Engineer: The target is CsgH, a chaperone of curli-like amyloid fiber formation from an unclassified Caballeronia: MIAFSDVAVSFDVTSANGSIRVVPYVVSVYDTGLDYDLHVLKSGASGTSNVSQSGSLHLRGGESRAVSTLAVSSAKGEACKVSITLMQAGRVIRTVSTDCGTGSAYQATR

The starting binder is this nanobody: QWQLVESGGGLVQAGGSLRLSCTASGFTGSFLLSGWYRQTAGNEREWVAFIIADGATRYADSVKGRFTISRDNAKNTVYLQMNSLKPEDTAVYYCAAVPRGAPTKSWGQGTPVTVSS

Predicted starting complex, target first:
């Protein structure tokens, strides 16, 4: 059984050519399978976009795995937040979020 | 561009201690995971200890209670304190790390440790 402290998440957030690219990476200290829900919420003058994806990961202990690659349009002044929830057998292990708006540094877990 | 550099290996008598260091030279970020592996001749590398970004640590059963992994994020350095060393701890010790936002583990060149009886 995987505990909250057995996994870590980081987000690679980059901006180029009018888009924001977000890649969540997950590592576990143990070999394990996890399910994930990934949400991106963008909002600004042109409206709100809420994109979600879900899936499964197999992790080898000590290996980093990219969950997905997301690209969203970028516009000046838009708010952007990405969240990933990791689950095992229906149980939430951990939720991690970061800002992905223009000018955001990647990854700050609260 | 950047590389992992191990130090602190050497020859020590059984019951003694060593502290291994691994510095990420030329690296300006932070790591999602850092760890130590070891390898004896004719065998696969085996994991010894991991520390992940949130501070959680895990140890192989053979070293629990004797080895401690820690890190200094300001120096981009991870340590392995090895106490109560046994001849079976003799191996080449490798540092490994995964940077935040990167897909792959990077390896150091290895530092030999010999524990004499």
């Amino acid at each position: 059984m995987i505990a909250f402290s057995d996994v870590a998440v980081s987000f690679d957030v980059t901006s180029a050519n009018g888009s924001i690219r977000v890649v969540p990476y997950v590592v576990s200290v143990y070999d394990t399978g996890l399910d994930y829900d990934l949400h991106v919420l963008k909002s600004g003058a042109s409206g709100t976009s809420n994109v979600s994806q879900s899936g499964s990961l197999h992790l080898r202990g000590g290996e980093s795995r990219a969950v997905s690659t997301l690209a969203v349009s970028s516009a000046k002044g838009e708010a952007c937040k990405v969240s990933i929830t990791l689950m095992q057998a229906g149980r939430v292990i951990r939720t991690v979020s970061t800002d992905c708006g223009t000018g955001s540094a990647y990854q700050a877990t609260r | 561009q950047w590389q992992l550099v191990e130090s602190g290996g050497g020859l020590v008598q059984a019951g003694g201690s060593l502290r291994l260091s691994c510095t990420a030279s030329g690296f300006t970020g932070s790591f999602l995971l850092s760890g130590w592996y070891r390898q004896t001749a004719g065998n696969e590398r085996e994991w010894v200890a991991f520390i992940i970004a949130d501070g959680a640590t895990r140890y192989a059963d053979s070293v629990k209670g004797r080895f401690t992994i820690s890190r200094d994020n300001a120096k981009n350095t991870v340590y392995l304190q090895m106490n109560s060393l046994k001849p079976e701890d003799t191996a080449v010790y490798y540092c490994a790390a995964v940077p935040r936002g990167a897909p792959t583990k990077s390896w150091g060149q290895g530092t030999p440790v010999t524990v004499s009886s």

Where does it sit?

Analyst: Mainly against the target's strands around A8, S10 and V27, and the loops bearing V29 and G62. Numbering is sequential along each chain. Every structure and binding outcome here is a computer prediction, not a measurement.

Engineer: Round one is L to G at position 32, in CDR1, where leucine rests against target A8, V9 and V27. Which direction would binding move?

Analyst: Downward, the prediction says. No reliable pose emerges, but removing the side chain probably leaves that hydrophobic patch uncovered.

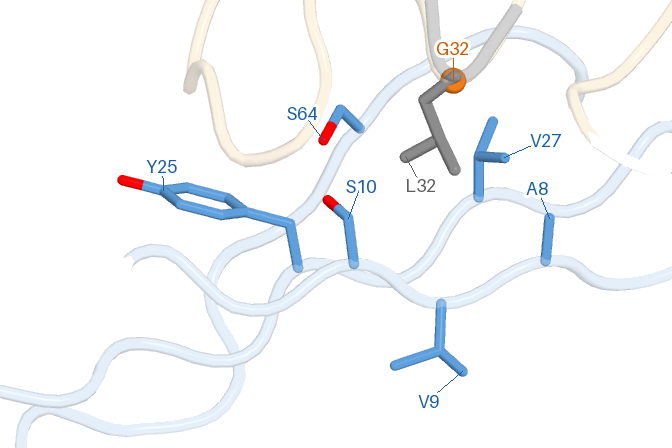
L to G at position 32, overlaid on the earlier pose near A8, V9 and V27, with the old side chain gray, the new residue orange and target residues blue. In every panel, a dashed line is a polar contact in that particular model; the text counts only contacts that most of the models share.

Engineer: Label L to R at position 32, against the same patch, as gain, loss or neutral.

Analyst: A predicted loss, again without a dependable pose. A charged group likely suits these nonpolar residues poorly. Leucine stays.

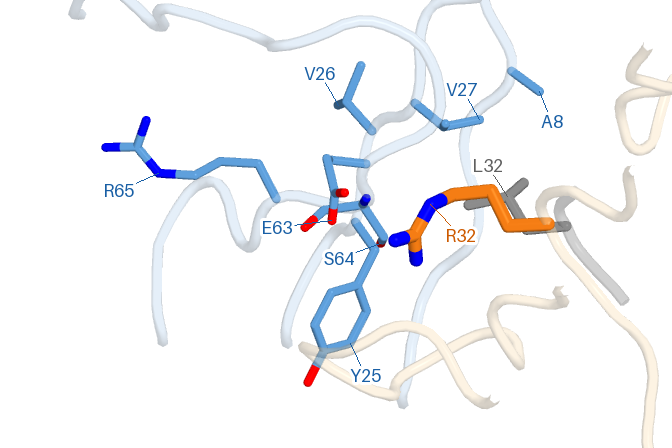
L to R at position 32, overlaid on the earlier pose near target A8, Y25 and V27.

Engineer: In CDR3, R100 lies against target S10. Does the nanobody bind better with R to F at position 100?

Analyst: Yes, far better in the prediction, and this becomes the working design. Phenylalanine meets target S10 and T109. Binder I52 trades target A8 for D6, V27 and V29, while binder L33 loses V27 and R58 loses its salt bridge to D6. The ring may fit better itself, or help by resettling the interface.

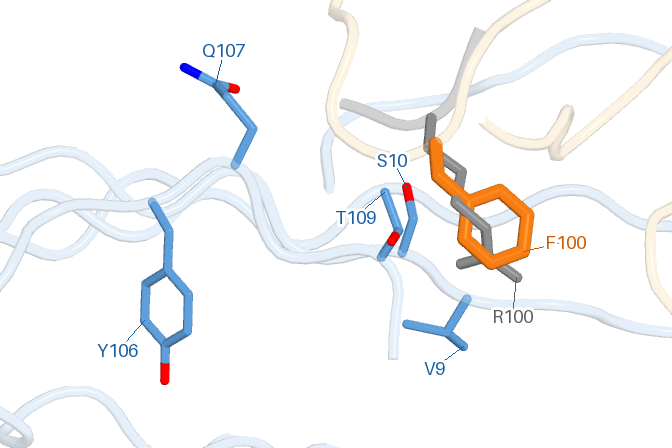
R to F at position 100, with target S10 and T109.

Engineer: Is the effect on affinity of F to V at position 100, giving up that ring against S10 and T109, positive, negative or null?

Analyst: Negative, as computed. Valine keeps target S10 but loses T109, although binder L33 regains V27. It is probably too short, so F100 stays.

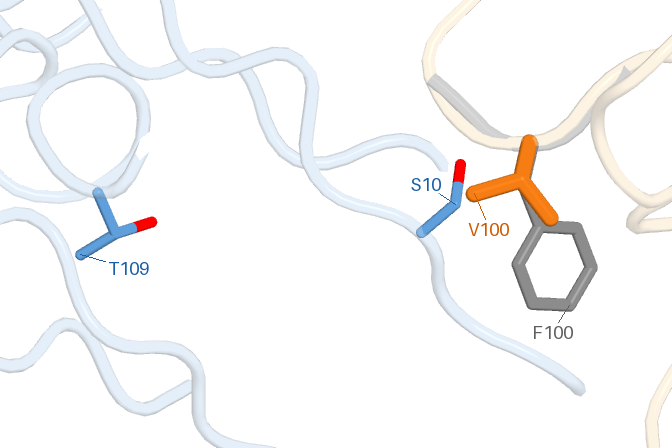
F to V at position 100, with target S10 and T109.

Engineer: Binder G101 hydrogen-bonds through its backbone to target S10. Would G to F at position 101 make binding worse or better?

Analyst: Worse, by prediction. The ring reaches target A105 and Y106, but the hydrogen bond disappears and binder F100 loses T109. The added bulk seems to cost more than it supplies.

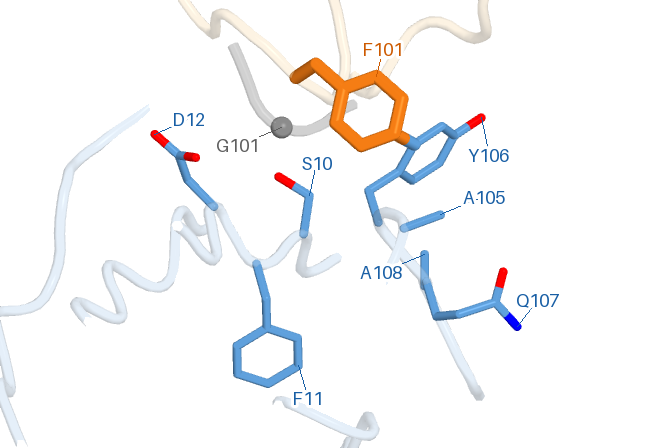
G to F at position 101, with target S10, A105 and Y106.

Engineer: In CDR2, F50 covers target V29, G61 and G62. If the working design acquires F to S at position 50, where does binding go?

Analyst: Sharply downward, according to the model. There is no trustworthy pose to inspect, but a small polar side chain presumably cannot supply the nonpolar contact these loops favor.

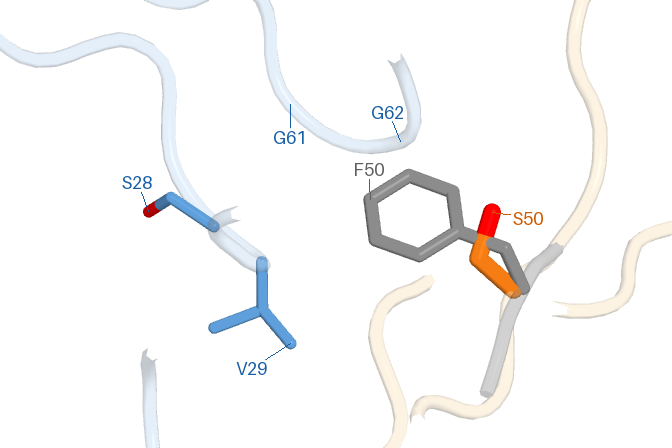
F to S at position 50, overlaid on the earlier pose near target V29, G61 and G62.

Engineer: Binder V98, in CDR3, touches target S64. Is V to Q at position 98 a gain, a loss or neutral?

Analyst: A predicted gain, carried into the working design. Glutamine hydrogen-bonds to S64, and its amide is plausibly a better partner for serine than valine's hydrocarbon.

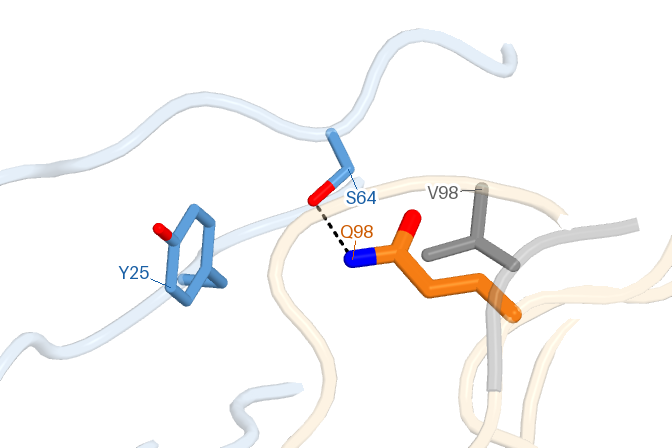
V to Q at position 98, with target Y25 and S64.

Engineer: K105, also in CDR3, now only grazes target G62. Is binding better with K to I at position 105?

Analyst: No, it is predicted to be far worse, and the pose is uncertain. So faint a contact doesn't explain the drop. The lysine forms a salt bridge with target E63 in the starting design, so its charge may matter.

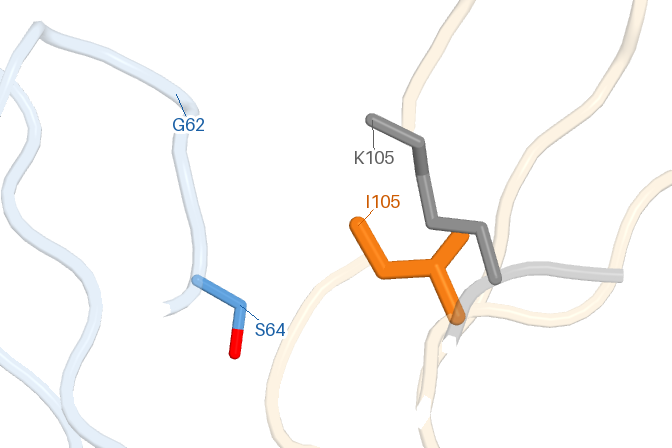
K to I at position 105, with target G62 and S64.

Engineer: D54 in CDR2 forms a salt bridge with target R94. Is the effect of D to T at position 54 positive, negative or null?

Analyst: Positive for predicted affinity, and the working design keeps it. Threonine sits against target S5 and hydrogen-bonds to its backbone, while binder R58 gains contact with Y30. Salt bridges pay a price for shedding water, so a snug neutral contact may be worth more here.

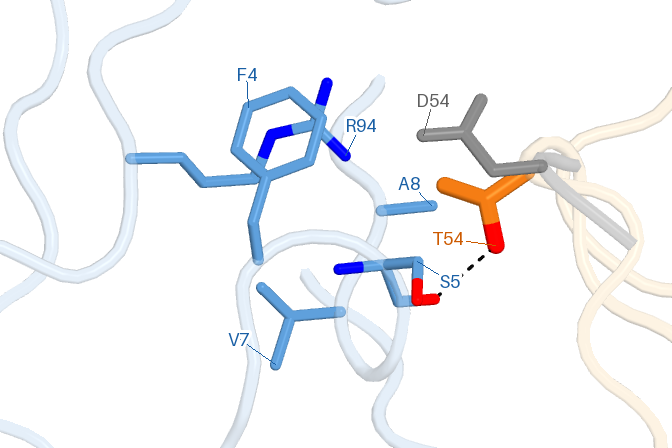
D to T at position 54, with target S5 and R94.

Engineer: L33 in CDR1 leans on target V27 and G62. Would L to N at position 33 make the binder worse or better?

Analyst: Much worse, as modelled. Asparagine keeps only V27, and the pose shifts. Some contacts form elsewhere, but binder L32 loses target A8, V9 and S10. Leucine at 33 probably helps hold its neighbor on that strand.

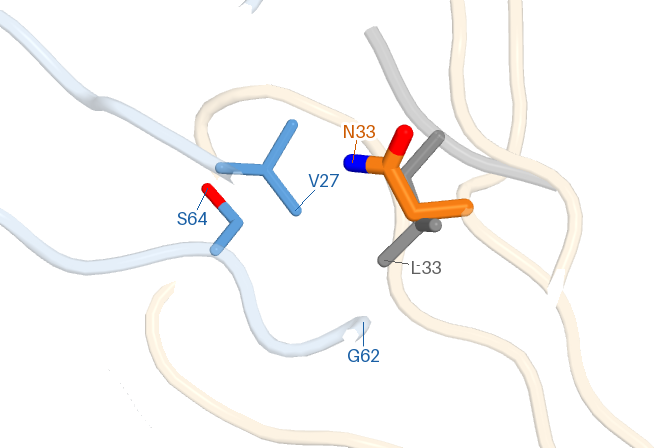
L to N at position 33, with target V27 and G62.

Engineer: P103 in CDR3 rests on target Y25. Which way would binding move with P to F at position 103?

Analyst: The expected direction is downward. Phenylalanine still meets Y25, so the contacts offer no explanation. Proline's rigidity may help shape the loop.

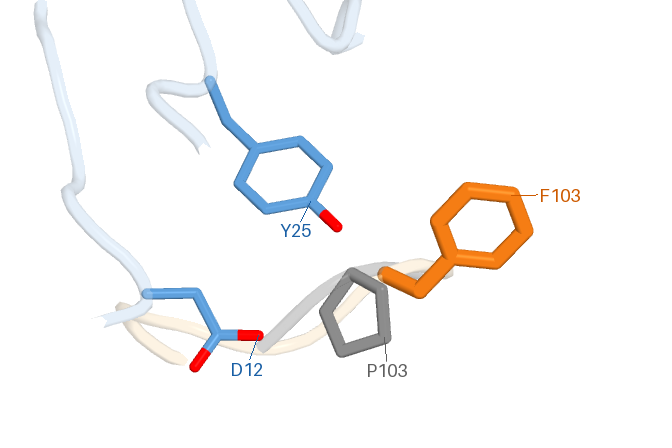
P to F at position 103, with target D12 and Y25.

Engineer: How would you label P to Y at position 103, replacing that same proline against Y25: gain, loss or neutral?

Analyst: A computed loss. Tyrosine also retains Y25. Both aromatic replacements fit the idea that proline's compact, constrained ring is what counts, and it stays.

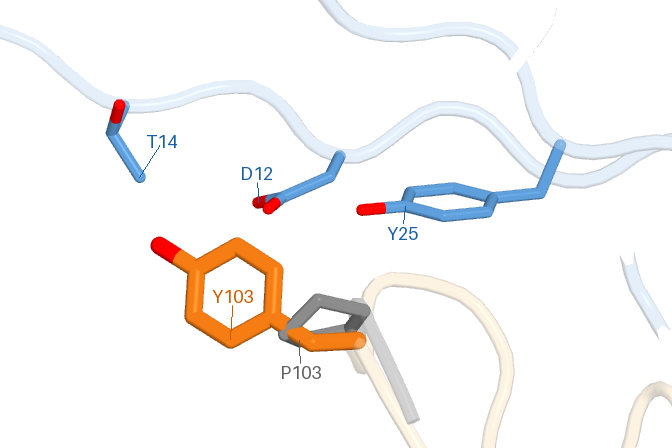
P to Y at position 103, with target D12, T14 and Y25.

Engineer: Next door, binder A102 just brushes target Y25 and Y106. Does A to R at position 102 improve binding?

Analyst: No, predicted binding is about the same. Arginine only skims Y25, apparently finding no partner for its charge. The working design keeps alanine.

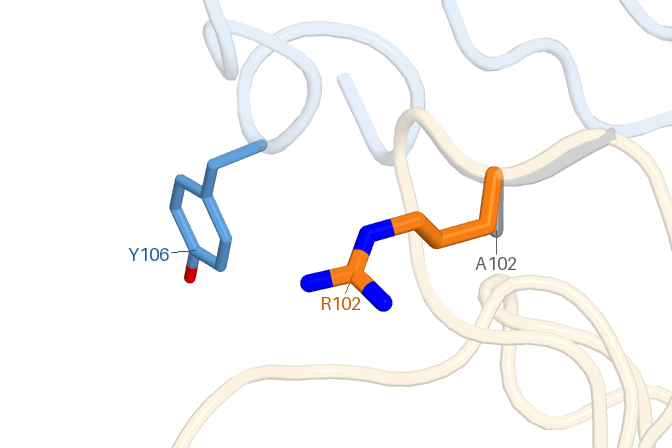
A to R at position 102, with target Y106.

Engineer: Back to the binder's ring over target V29, G61 and G62. Is F to V at position 50 positive, negative or null for affinity?

Analyst: Null in the model, so F50 stays. Valine touches only G62. Binder A56 and R58 pick up target V29 and G61 respectively, while L33 loses its contacts and R58 loses Y30. Set beside serine, this suggests hydrophobic character matters more than the ring.

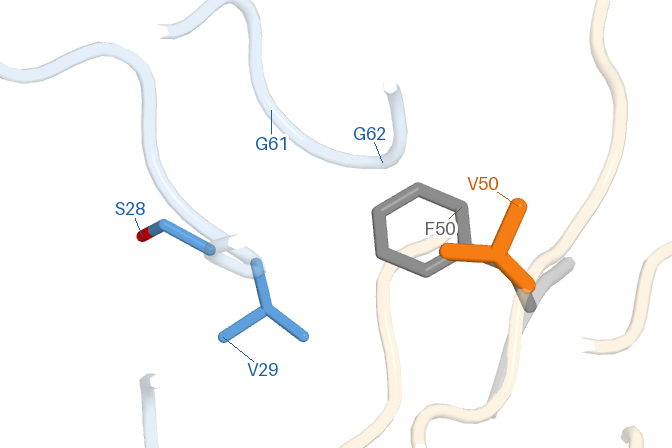
F to V at position 50, with target V29, G61 and G62.

Engineer: Binder F100 now nestles against target S10, Q107 and A108. Would F to P at position 100 be worse or better for binding?

Analyst: Worse, by prediction. Proline hardly reaches S10 and loses the other two. It likely fills too little space and may also distort the loop.

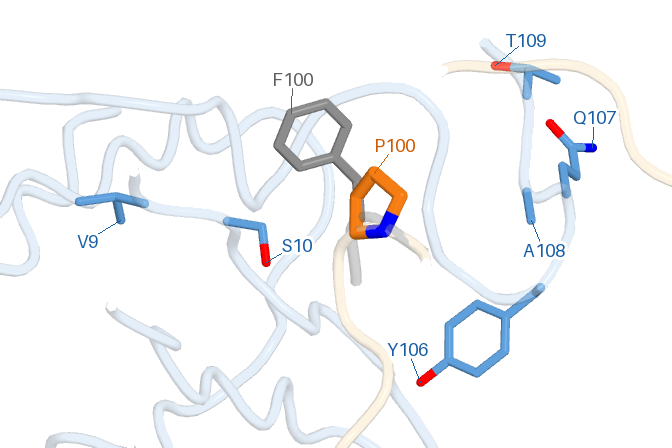
F to P at position 100, with target S10, Q107 and A108.

Engineer: Suppose the working design takes G to L at position 101, where the backbone bonds to target S10. Where would binding head?

Analyst: Steeply downward, as computed. The hydrogen bond is gone, and leucine makes only glancing contact with target D12. As with phenylalanine, a bulky side chain seems to keep the backbone from approaching S10.

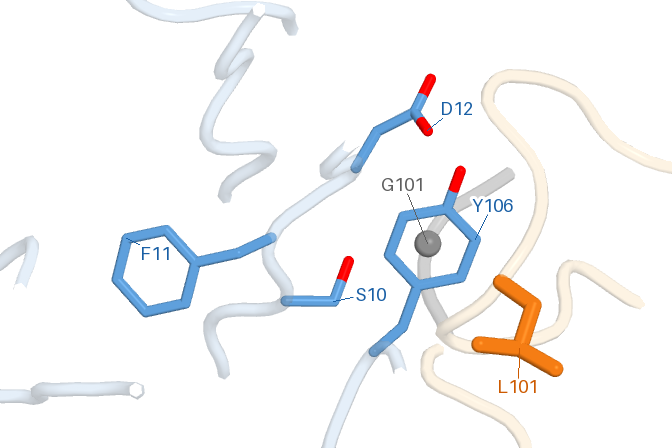
G to L at position 101, with target S10 and D12.

Engineer: A56 in CDR2 lightly touches target S5 and V29. Gain, loss or neutral for A to M at position 56?

Analyst: Neutral, in the prediction. Methionine settles against S5, but binder R58 loses target Y30 and F100 loses Q107. The changes may cancel, and alanine stays.

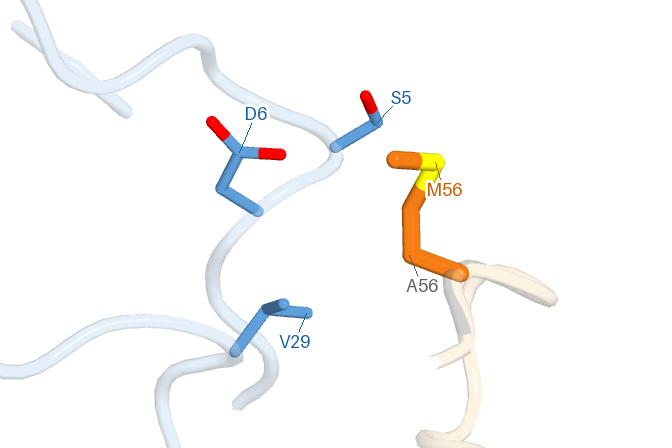
A to M at position 56, with target S5 and V29.

Engineer: Does the nanobody bind better with F to L at position 100, replacing the ring against target S10, Q107 and A108?

Analyst: No, about the same as modelled, so phenylalanine remains. Leucine contacts only S10, as valine does, so contacts alone don't separate them. A fairly large hydrophobic side chain may be enough.

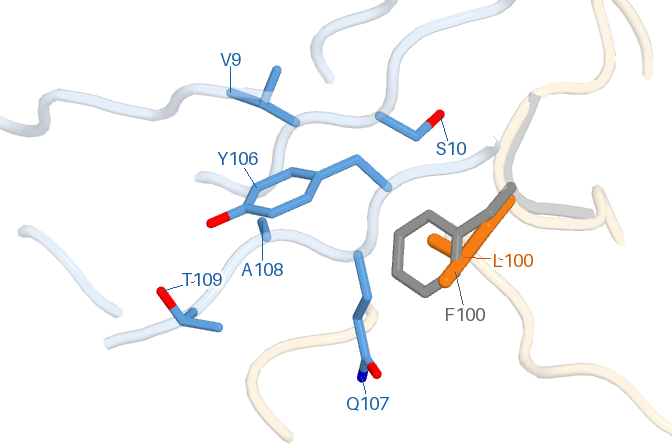
F to L at position 100, with target S10, Q107 and A108.

Engineer: Which design comes out best overall?

Analyst: The one carrying R to F at position 100, V to Q at position 98 and D to T at position 54. It has a confidently modelled interface and is predicted to bind far better than the start: QWQLVESGGGLVQAGGSLRLSCTASGFTGSFLLSGWYRQTAGNEREWVAFIIATGATRYADSVKGRFTISRDNAKNTVYLQMNSLKPEDTAVYYCAAQPFGAPTKSWGQGTPVTVSS

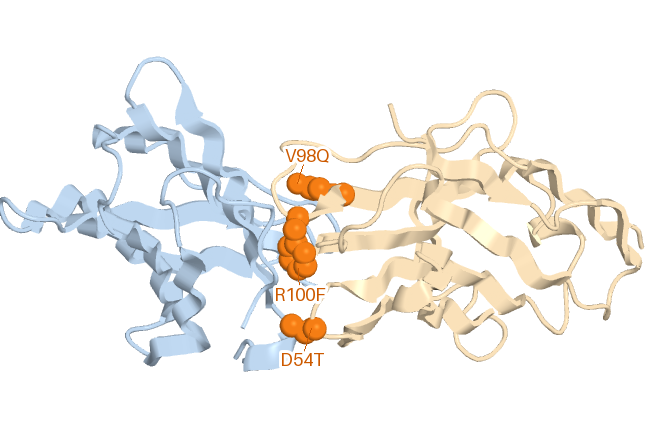
The whole final complex, with the target pale blue, the binder pale orange and side chains that differ from the start as orange spheres.

Engineer: What does this target want from a binder?

Analyst: The predictions favor a hydrophobic center: binder L32 and L33 over the target's A8, V9 and V27 region, with I52 and either phenylalanine or valine at 50 toward the V29 and G62 loops. In CDR3 they favor phenylalanine or leucine at 100, glycine at 101 for its backbone bond to target S10, and proline at 103 against Y25. Neutral hydrogen-bonding side chains suit 54 and 98, facing target S5 and S64.

Enlarging binder 56 or 102 brings no predicted benefit in the replacements tried. The predictions argue against glycine or arginine at 32, small polar residues at 33 or 50, arginine or short side chains at 100, bulk at 101 and aromatics at 103. They also favor keeping lysine at 105, however slight its contact looks.